# Nanobody variants against a helical face of cytochrome b562

A tyrosine stands out on a helical face of soluble cytochrome b562 from Providencia, with a glutamate and an isoleucine beside it and mostly polar residues beyond. This face is the target of a 122-residue nanobody. All structures and outcomes here are computed rather than measured, and reflect how favorably a model judges each interface.

Target sequence: MQKKSLPFLFTMGLALCTPPMMAETLSRDMKTLSGTLRTVEQSTDPVQLKDALNVMRAAAQKAQGKTPRKLRGYPQQSPEMQQYRHTYDRLIQQIDEALIYVEQGQIDDAKKVVNNLKITRDLAHKTYR

Starting nanobody: EVQLVESGGGVVQPGRSLRLSCAASGFLVGYYSMHWVRQAPGKGLEWIGNILSQGLTNYNPSLKSLVTISRDDSTNTLYLQMNSLRAEDTAIYYCARATRATIGDLGLIDSWGKGTLVTVSS

This is the structural model for those sequences.
């Protein structure tokens, strides 16, 4: 009876849990969020605003589906992973609210939402880079 | 787990006011577009209005003068104030969360409460 077979299986499992592609992809998602946020802060063109907000939404959704390096190894139902996903829930909802105002031609109201988007994005960036 | 529990329904006389509450758990009401929807006996679902995460409200034009939606983030509770109630306001009233922010698109609702019955009767 040998207990050491458990450590070998545990070690193999850890190696399989850290694919390099996922870490690089989250950083790209965060860069996309930053770039599109600059566009929506600077533009008053409804077409440009709508396009940038849609790209931002897609990047936020992709980021939400990933595990940041700081939370690697945490269970998906852990409070830390739930807080991570809730941060992106908030960001995605704010993006959708801005889109409502752009589609109604209410650009000033859309820009007020963008100010709150920046706060939410800054929190996510600071917390989970 | 997301849960929505409505309360405050009951029998009320025509012309009176009533406030419904919706206690939420498993998420924060201030992060979502939250909706009130009703269903009168034998009728389809009727959207009443919403409150966006930023606090702005939108209403079904036919009900706009009769209803007010509000939210208390500290208690995680959504409210529906109804005034000048009429017999046609008899319905089951539902609290709902949308998968994405929307005005009146019931297909985007991902979570529903069990409903609370309001009966407007003399």
């Amino acid at each position: 009876m040998q207990k050491k077979s458990l450590p070998f299986l545990f070690t193999m499992g850890l190696a399989l849990c850290t694919p390099p592609m996922m870490a690089e992809t989250l950083s790209r998602d965060m860069k996309t969020l930053s770039g599109t946020l600059r566009t929506v802060e600077q533009s008053t063109d409804p077409v440009q605003l709508k396009d940038a907000l849609n790209v931002m939404r897609a990047a936020a959704q992709k980021a939400q589906g990933k595990t940041p390096r700081k939370l690697r190894g945490y269970p998906q139902q852990s409070p830390e992973m739930q807080q991570y996903r809730h941060t992106y829930d908030r960001l995605i909802q704010q993006i959708d609210e801005a889109l409502i105002y752009v589609e109604q031609g209410q650009i000033d109201d859309a820009k007020k939402v963008v100010n709150n988007l920046k706060i939410t994005r800054d929190l996510a960036h600071k917390t989970y880079r | 787990e997301v849960q929505l529990v409505e309360s405050g329904g009951g029998v009320v006389q025509p012309g009176r006011s009533l406030r419904l509450s919706c206690a939420a758990s498993g998420f924060l009401v201030g992060y979502y577009s939250m909706h009130w929807v009703r269903q009168a006996p034998g009728k389809g679902l009727e959207w009443i209005g919403n409150i966006l995460s930023q606090g702005l409200t939108n209403y079904n034009p036919s009900l706009k003068s009769l209803v007010t939606i509000s939210r208390d983030d500290s208690t995680n509770t959504l409210y529906l104030q109804m005034n000048s109630l009429r017999a046609e306001d008899t319905a089951i009233y539902y609290c709902a969360r949308a998968t994405r922010a929307t005005i009146g698109d019931l297909g985007l609702i991902d979570s529903w409460g069990k409903g609370t019955l309001v009966t407007v009767s003399s």

Numbering is sequential along each chain and follows no antibody scheme. In the starting nanobody, CDR1 lies against target Asp89, Arg90 and Gln93, while CDR2 meets target Glu97, Tyr101, Val113 and Asn116. CDR3 reaches target Arg57, Gln93, Asp96, Glu97 and Ile100. Each design is made from, and compared with, the best one so far, called the reference.

## Design 1: L28P and Q54A

L28P changes a CDR1 leucine with no steady target contact. Q54A shortens a CDR2 glutamine that touches target Val113, hydrogen-bonds to Asn116 and bonds through its backbone to Glu97. The design is predicted to bind better, and both edits enter the reference. Binder Ala54 keeps the backbone bond and the packing but gives up the Asn116 hydrogen bond, which therefore seems dispensable. Binder Pro28 makes no steady contact, and neither edit can be credited alone.

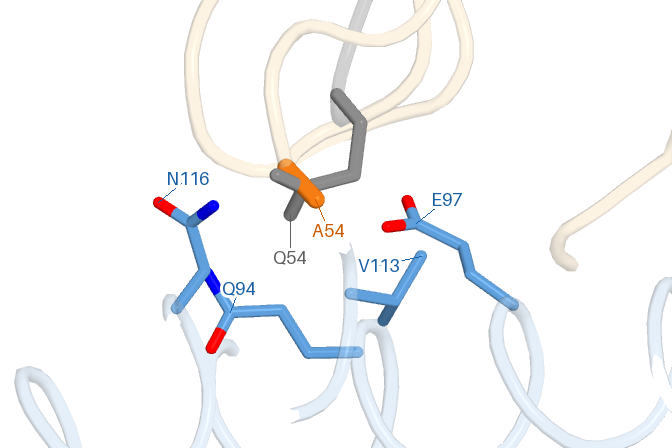
Q54A beside target Gln94, Glu97, Val113 and Asn116, with the old side chain gray, the new one orange and target residues blue. Only one of the repeated predictions is pictured each time, with dashes for its possible hydrogen bonds; the text follows the consensus of the predictions, so the two can differ.

## Design 2: Y32I and S33E

Y32I and S33E replace adjacent CDR1 residues that, in this reference, only graze target Gln93. The pair ranks far lower and is dropped. The model cannot place the nanobody with confidence, so contacts offer no explanation. Losing the aromatic ring or adding a carboxylate near an acidic surface could each contribute.

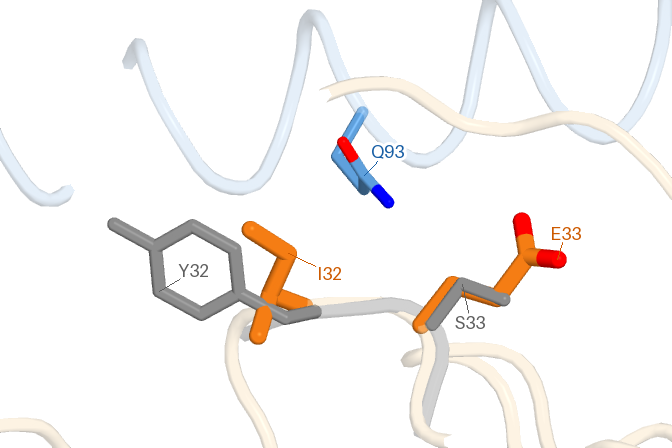
Y32I and S33E near target Gln93, laid onto the reference pose.

## Design 3: L56I, N58I and A101L

L56I alters a CDR2 leucine resting on target Tyr101, Asp109, Lys112 and Val113, and N58I removes a hydrogen-bond partner of that tyrosine. A101L enlarges a CDR3 alanine lying against target Asp96 and Glu97. This design underperforms badly in silico and is set aside. No reliable pose emerges; a lost polar bond and crowding by the new leucine are both plausible causes.

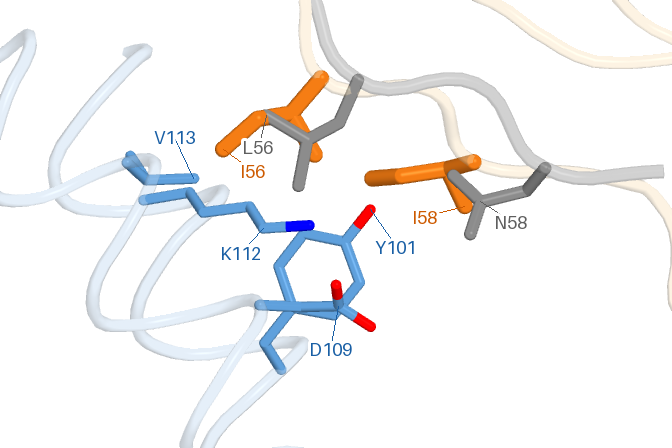
L56I and N58I with target Tyr101, Asp109, Lys112 and Val113.

## Design 4: T102I

T102I makes a CDR3 threonine, in slight contact with target Ile100, larger and nonpolar. By the model, the variant is less likely to bind, so the threonine stays. The pose is uncertain and the cause unclear, but a nearby target isoleucine is evidently not enough to favor this edit.

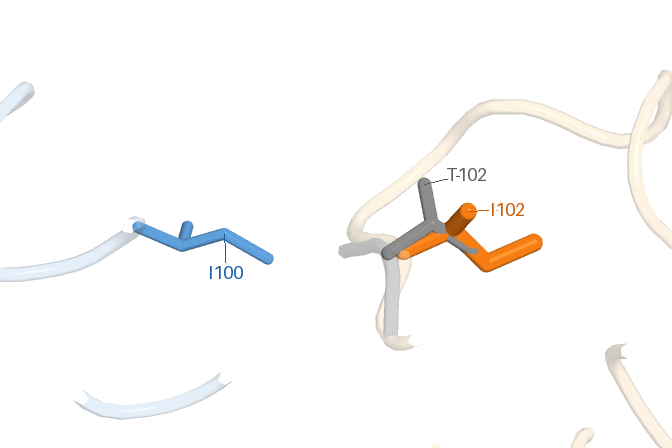
T102I beside target Ile100.

## Design 5: G30D and S53N

G30D adds an acid where CDR1 brushes target Arg90. S53N changes a CDR2 serine whose backbone bonds to target Glu97. The design ranks lower, and neither edit is kept. Binder Asp30 forms a salt bridge with Arg90, and Asn53 adds a hydrogen bond to target Gln94. However, binder Ala54 leaves target Val113 and Asn116, and binder Leu56 leaves target Asp109. The new polar contacts may come at the expense of how CDR2 sits.

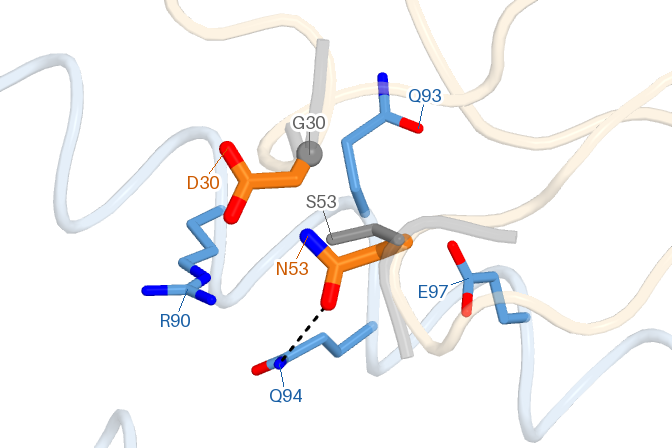
S53N and G30D with target Arg90, Gln93, Gln94 and Glu97.

## Design 6: S33E, L52G and S53H

S33E puts an acid near target Gln93, L52G removes a CDR2 side chain lying on target Glu97 and Tyr101, and S53H enlarges the serine bonded to Glu97. Predicted binding is far worse, leaving the reference unchanged. There is no dependable pose to inspect. Loss of the leucine's packing is a reasonable suspect, although S33E also appears in the poorly ranked design 2.

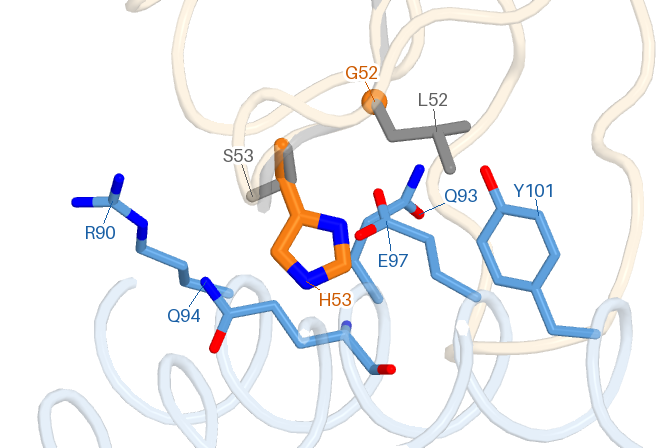
S53H and L52G overlaid on the reference pose, near target Gln94, Glu97 and Tyr101.

## Design 7: S53V and A54E

S53V and A54E change the CDR2 residues whose backbones bond to target Glu97; the alanine also touches target Val113 and Asn116. The design ranks about level with the reference, which is retained. Both backbone bonds survive. Binder Val53 meets target Arg90 and Gln93, and binder Glu54 hydrogen-bonds to target Gln94 and Asn116. These gains may be offset by repulsion between Glu54 and Glu97, and by binder Leu52 and Asn58 losing their contacts with target Tyr101.

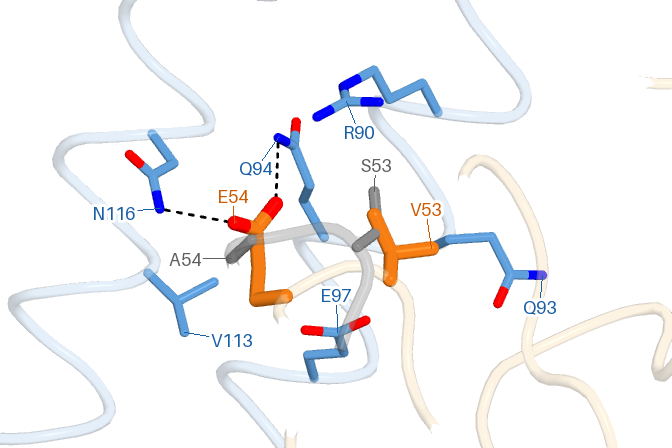
A54E and S53V among target Arg90, Gln93, Gln94, Glu97, Val113 and Asn116.

## Design 8: N58H and T99M

N58H replaces the CDR2 asparagine that hydrogen-bonds to target Tyr101, and T99M replaces a CDR3 threonine that currently lacks a steady contact. The design outperforms the reference in silico and takes its place. Binder His58 keeps the hydrogen bond and also lies against the tyrosine, as its flat, polar ring allows. Binder Met99 and Ser33 gain backbone bonds to target Gln93, and binder Tyr32 settles against target Asp89. Either edit, or both, could account for the gain.

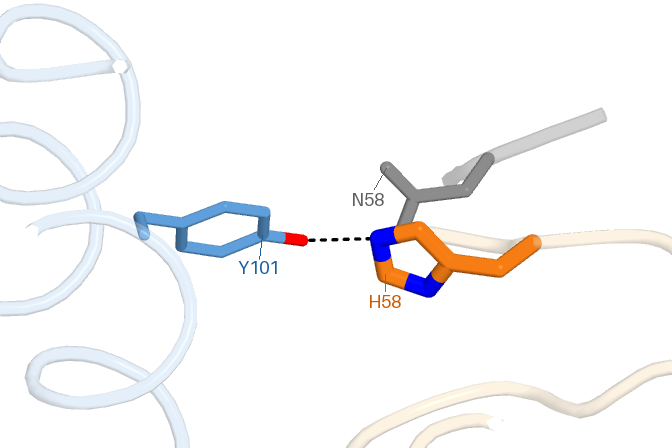
N58H beside target Tyr101.

## Design 9: Y32N

Y32N shortens the CDR1 tyrosine that now hydrogen-bonds to target Asp89 and rests on both Asp89 and Gln93. The single edit is predicted to bind far worse and is discarded. Binder Asn32 hardly reaches Gln93, and neighboring Ser33 loses its backbone bond to that residue. The tyrosine probably supplies both a broad packing surface and the reach to deliver a hydroxyl to the aspartate, which a short amide cannot match.

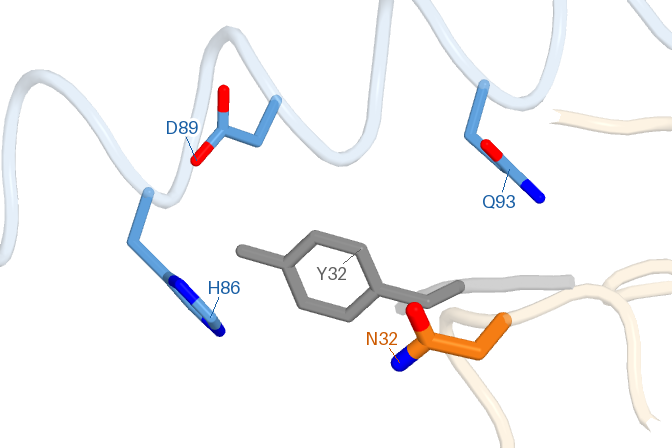
Y32N with target His86, Asp89 and Gln93.

## Design 10: S33Q, A98H and T102M

S33Q in CDR1 and A98H in CDR3 enlarge residues whose backbones bond to target Gln93, while T102M lengthens the threonine near target Ile100. The model finds this design much less likely to bind, and it is not kept. Its placement is unresolved. Added bulk may hold the loops away from Gln93, though the edits cannot be separated.

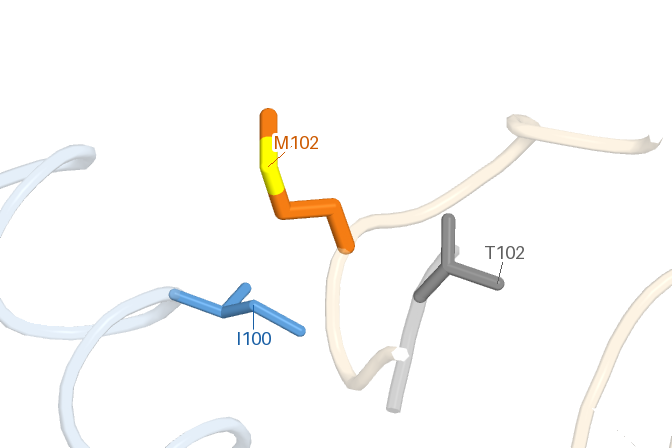
T102M near target Ile100, laid onto the reference pose.

## Design 11: S53I and R100W

S53I changes the serine bonded to target Glu97. R100W removes a CDR3 arginine that forms a salt bridge with target Asp96 while lying close to the like-charged target Arg57. Together they rank far lower, and the reference stands. No trustworthy pose results. Since a branched residue at binder position 53 is tolerated in design 7, the lost salt bridge is a plausible, unproven cause.

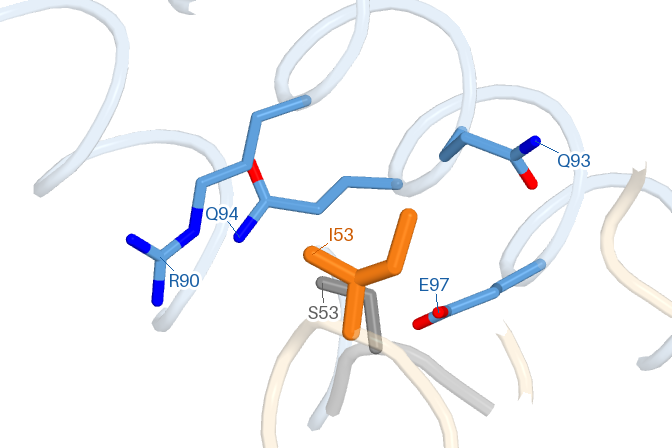
S53I with target Arg90, Gln93, Gln94 and Glu97.

## Design 12: S53K and H58W

S53K places a long cation at the position bonded to target Glu97, and H58W enlarges the histidine paired with target Tyr101. The variant underperforms by a wide margin in silico and is dropped. The model settles on no clear arrangement. Either side chain may be too large for its place, despite the apparent match of lysine to an acid and tryptophan to a ring.

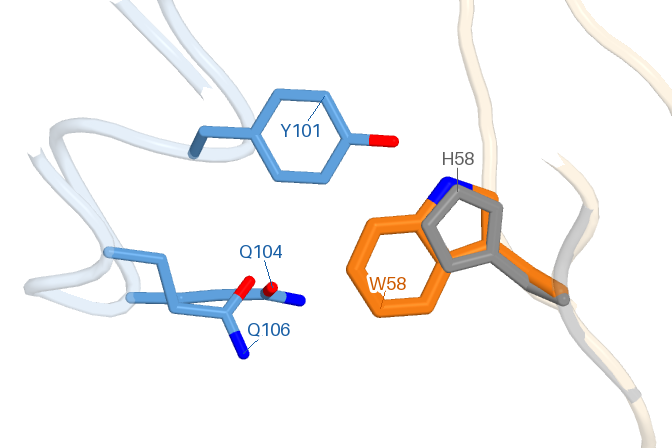
H58W overlaid on the reference pose, with target Tyr101, Gln104 and Gln106.

## Design 13: G26A and T102I

G26A adds a methyl group where CDR1 skims target His86, and T102I again changes the threonine near target Ile100. The design is predicted to bind worse, so neither edit carries forward. Both new residues remain marginal contacts, while binder His58 loses its packing on target Tyr101. T102I also ranks lower alone, so G26A need not be responsible.

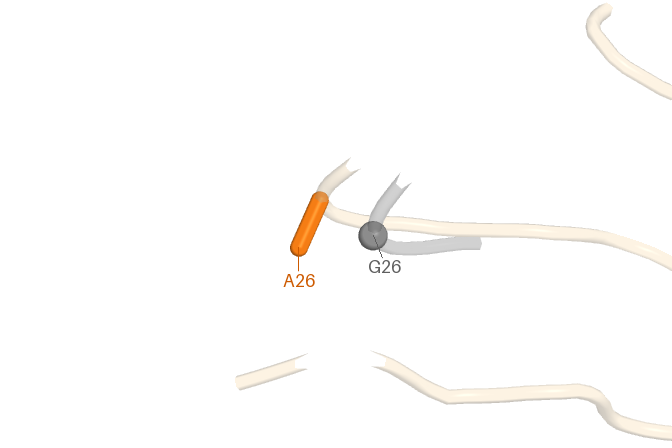
G26A, with no target residue close enough to be drawn.

## Design 14: Y31M, S53R and L56S

Y31M removes a CDR1 ring lying on target His86 and Arg90. S53R lengthens the serine bonded to target Glu97, and L56S shrinks the leucine on target Tyr101. Binding is far less likely, by the model, and the reference holds. Without a credible pose, the lost ring and the bulky arginine are only candidate explanations.

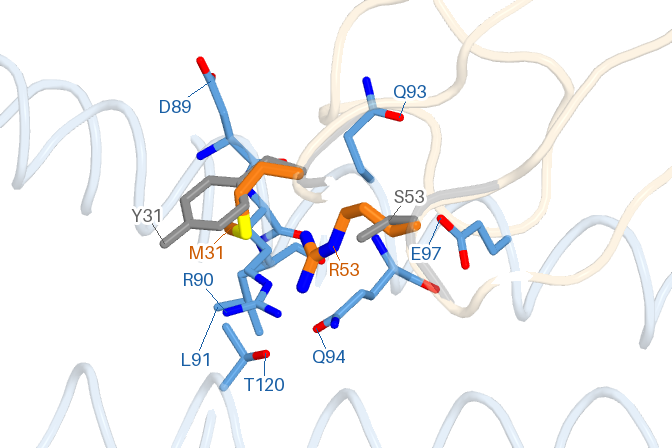
Y31M and S53R laid onto the reference pose, near target Asp89, Arg90, Gln93, Gln94 and Glu97.

## Design 15: L52F

L52F puts an aromatic ring in place of the CDR2 leucine that touches target Glu97 and Tyr101. This design is predicted to bind far better and becomes the reference. Binder Phe52 retains both contacts and extends to target Ile100. Nearby, binder Ser53 gains a hydrogen bond to target Gln94, and binder Ala54 returns to target Val113. The broader ring likely covers the nonpolar patch more fully and helps seat the loop.

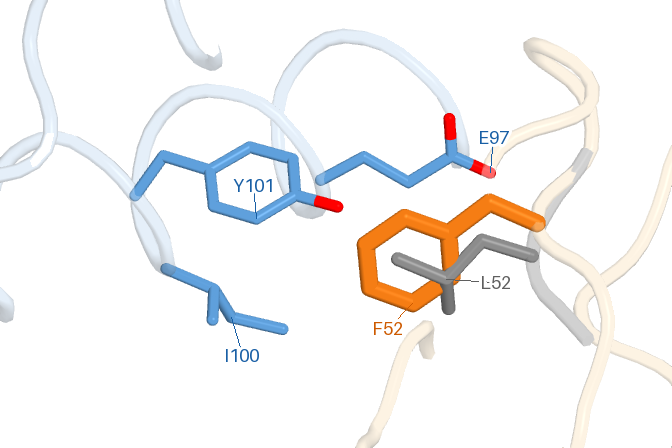
L52F with target Glu97, Ile100 and Tyr101.

## Design 16: Y32G, F52K and R100S

Y32G removes the ring on target Asp89 and Gln93, F52K puts a charge where phenylalanine meets target Glu97, Ile100 and Tyr101, and R100S removes the partner of target Asp96. The combination ranks far lower and is rejected. The model gives no firm pose, probably because every loop loses a substantial contact at once.

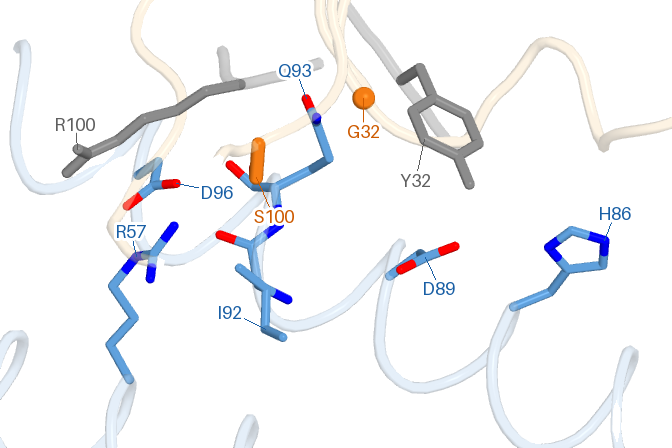
R100S and Y32G overlaid on the reference pose, near target Arg57, Asp89, Gln93 and Asp96.

## Design 17: P28Q, S33G and R100E

P28Q replaces a proline now resting on target His86, and S33G trims the serine whose backbone bonds to target Gln93. R100E reverses the charge facing target Asp96 and Arg57. In silico the design underperforms, and it is not retained. Binder Gln28 and Gly33 only graze target Gln83 and Gln93, respectively. Binder Glu100 finds no steady partner, not even Arg57, and binder Tyr32 loses its hold on target Asp89 and Gln93. Both the missing salt bridge and a loosened CDR1 may contribute.

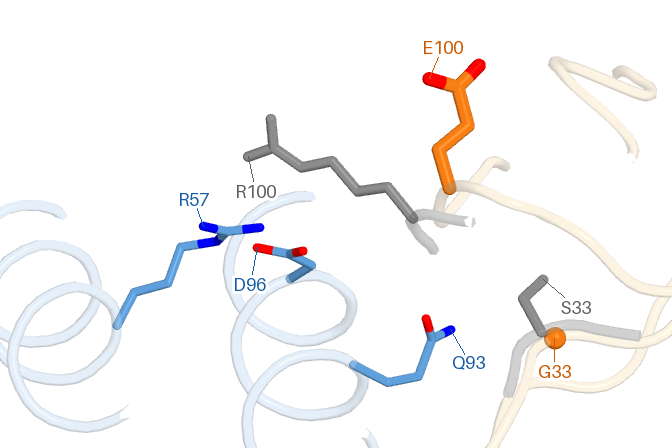
R100E and S33G with target Arg57, Gln93 and Asp96.

## Design 18: L56G, M99S and D105N

L56G removes the leucine side chain on target Tyr101, M99S shortens a residue bonded through its backbone to target Gln93, and D105N neutralizes a CDR3 aspartate with no steady contact. The design ranks higher and becomes the reference. Binder Gly56 scarcely meets Tyr101, Ser99 keeps the backbone bond, and Asn105 remains unengaged. Binder Gly26 gains a backbone bond to target His86, while binder Ala101 loses one to Gln93. These contacts do not clearly explain the gain, though less negative charge may suit this acidic face.

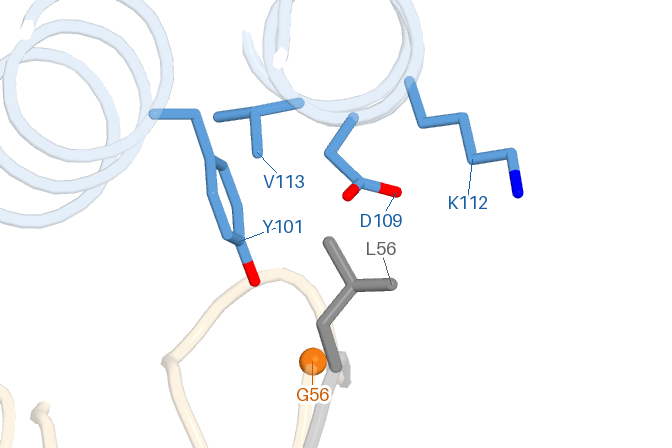
L56G with target Tyr101, Asp109, Lys112 and Val113.

## The combined edits: L28P, L52F, Q54A, L56G, N58H, T99S and D105N

Design 18 is the best overall. It is predicted to bind far better than the starting nanobody, and its interface is modelled with confidence.

Final nanobody: EVQLVESGGGVVQPGRSLRLSCAASGFPVGYYSMHWVRQAPGKGLEWIGNIFSAGGTHYNPSLKSLVTISRDDSTNTLYLQMNSLRAEDTAIYYCARASRATIGNLGLIDSWGKGTLVTVSS

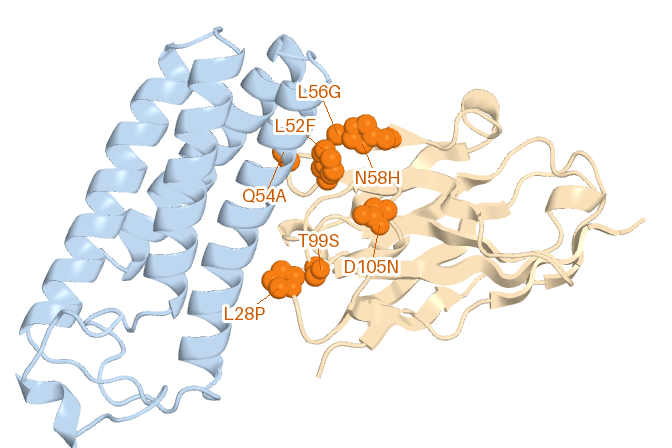
The final complex, with the target pale blue, the binder pale orange and side chains that differ from the start as orange spheres.

## What the predictions favor

The predictions favor aromatic residues at binder positions 32 and 52, each supported by a single-edit comparison. Tyr32 lies on target Asp89 and Gln93 and hydrogen-bonds to Asp89 and His86, while Phe52 covers target Glu97, Ile100 and Tyr101. Less directly, combined edits support binder His58 against target Tyr101, binder Arg100 against target Asp96, and binder Tyr31 over target His86 and Arg90.

Between these anchors, the best design uses small residues and backbone hydrogen bonds: binder Ser33, Ala98 and Ser99 to target Gln93, and binder Ser53 and Ala54 to target Glu97. Binder positions 56 and 99 do not need large side chains.

The predictions argue against shrinking the aromatic anchors, replacing binder Arg100 or placing isoleucine at binder position 102. Designs with bulkier residues at binder positions 33, 98 or 101, or anything larger than valine at 53, also rank far lower, although always alongside other edits. An added salt bridge or hydrogen bond brings no predicted gain here when existing CDR2 packing is lost with it.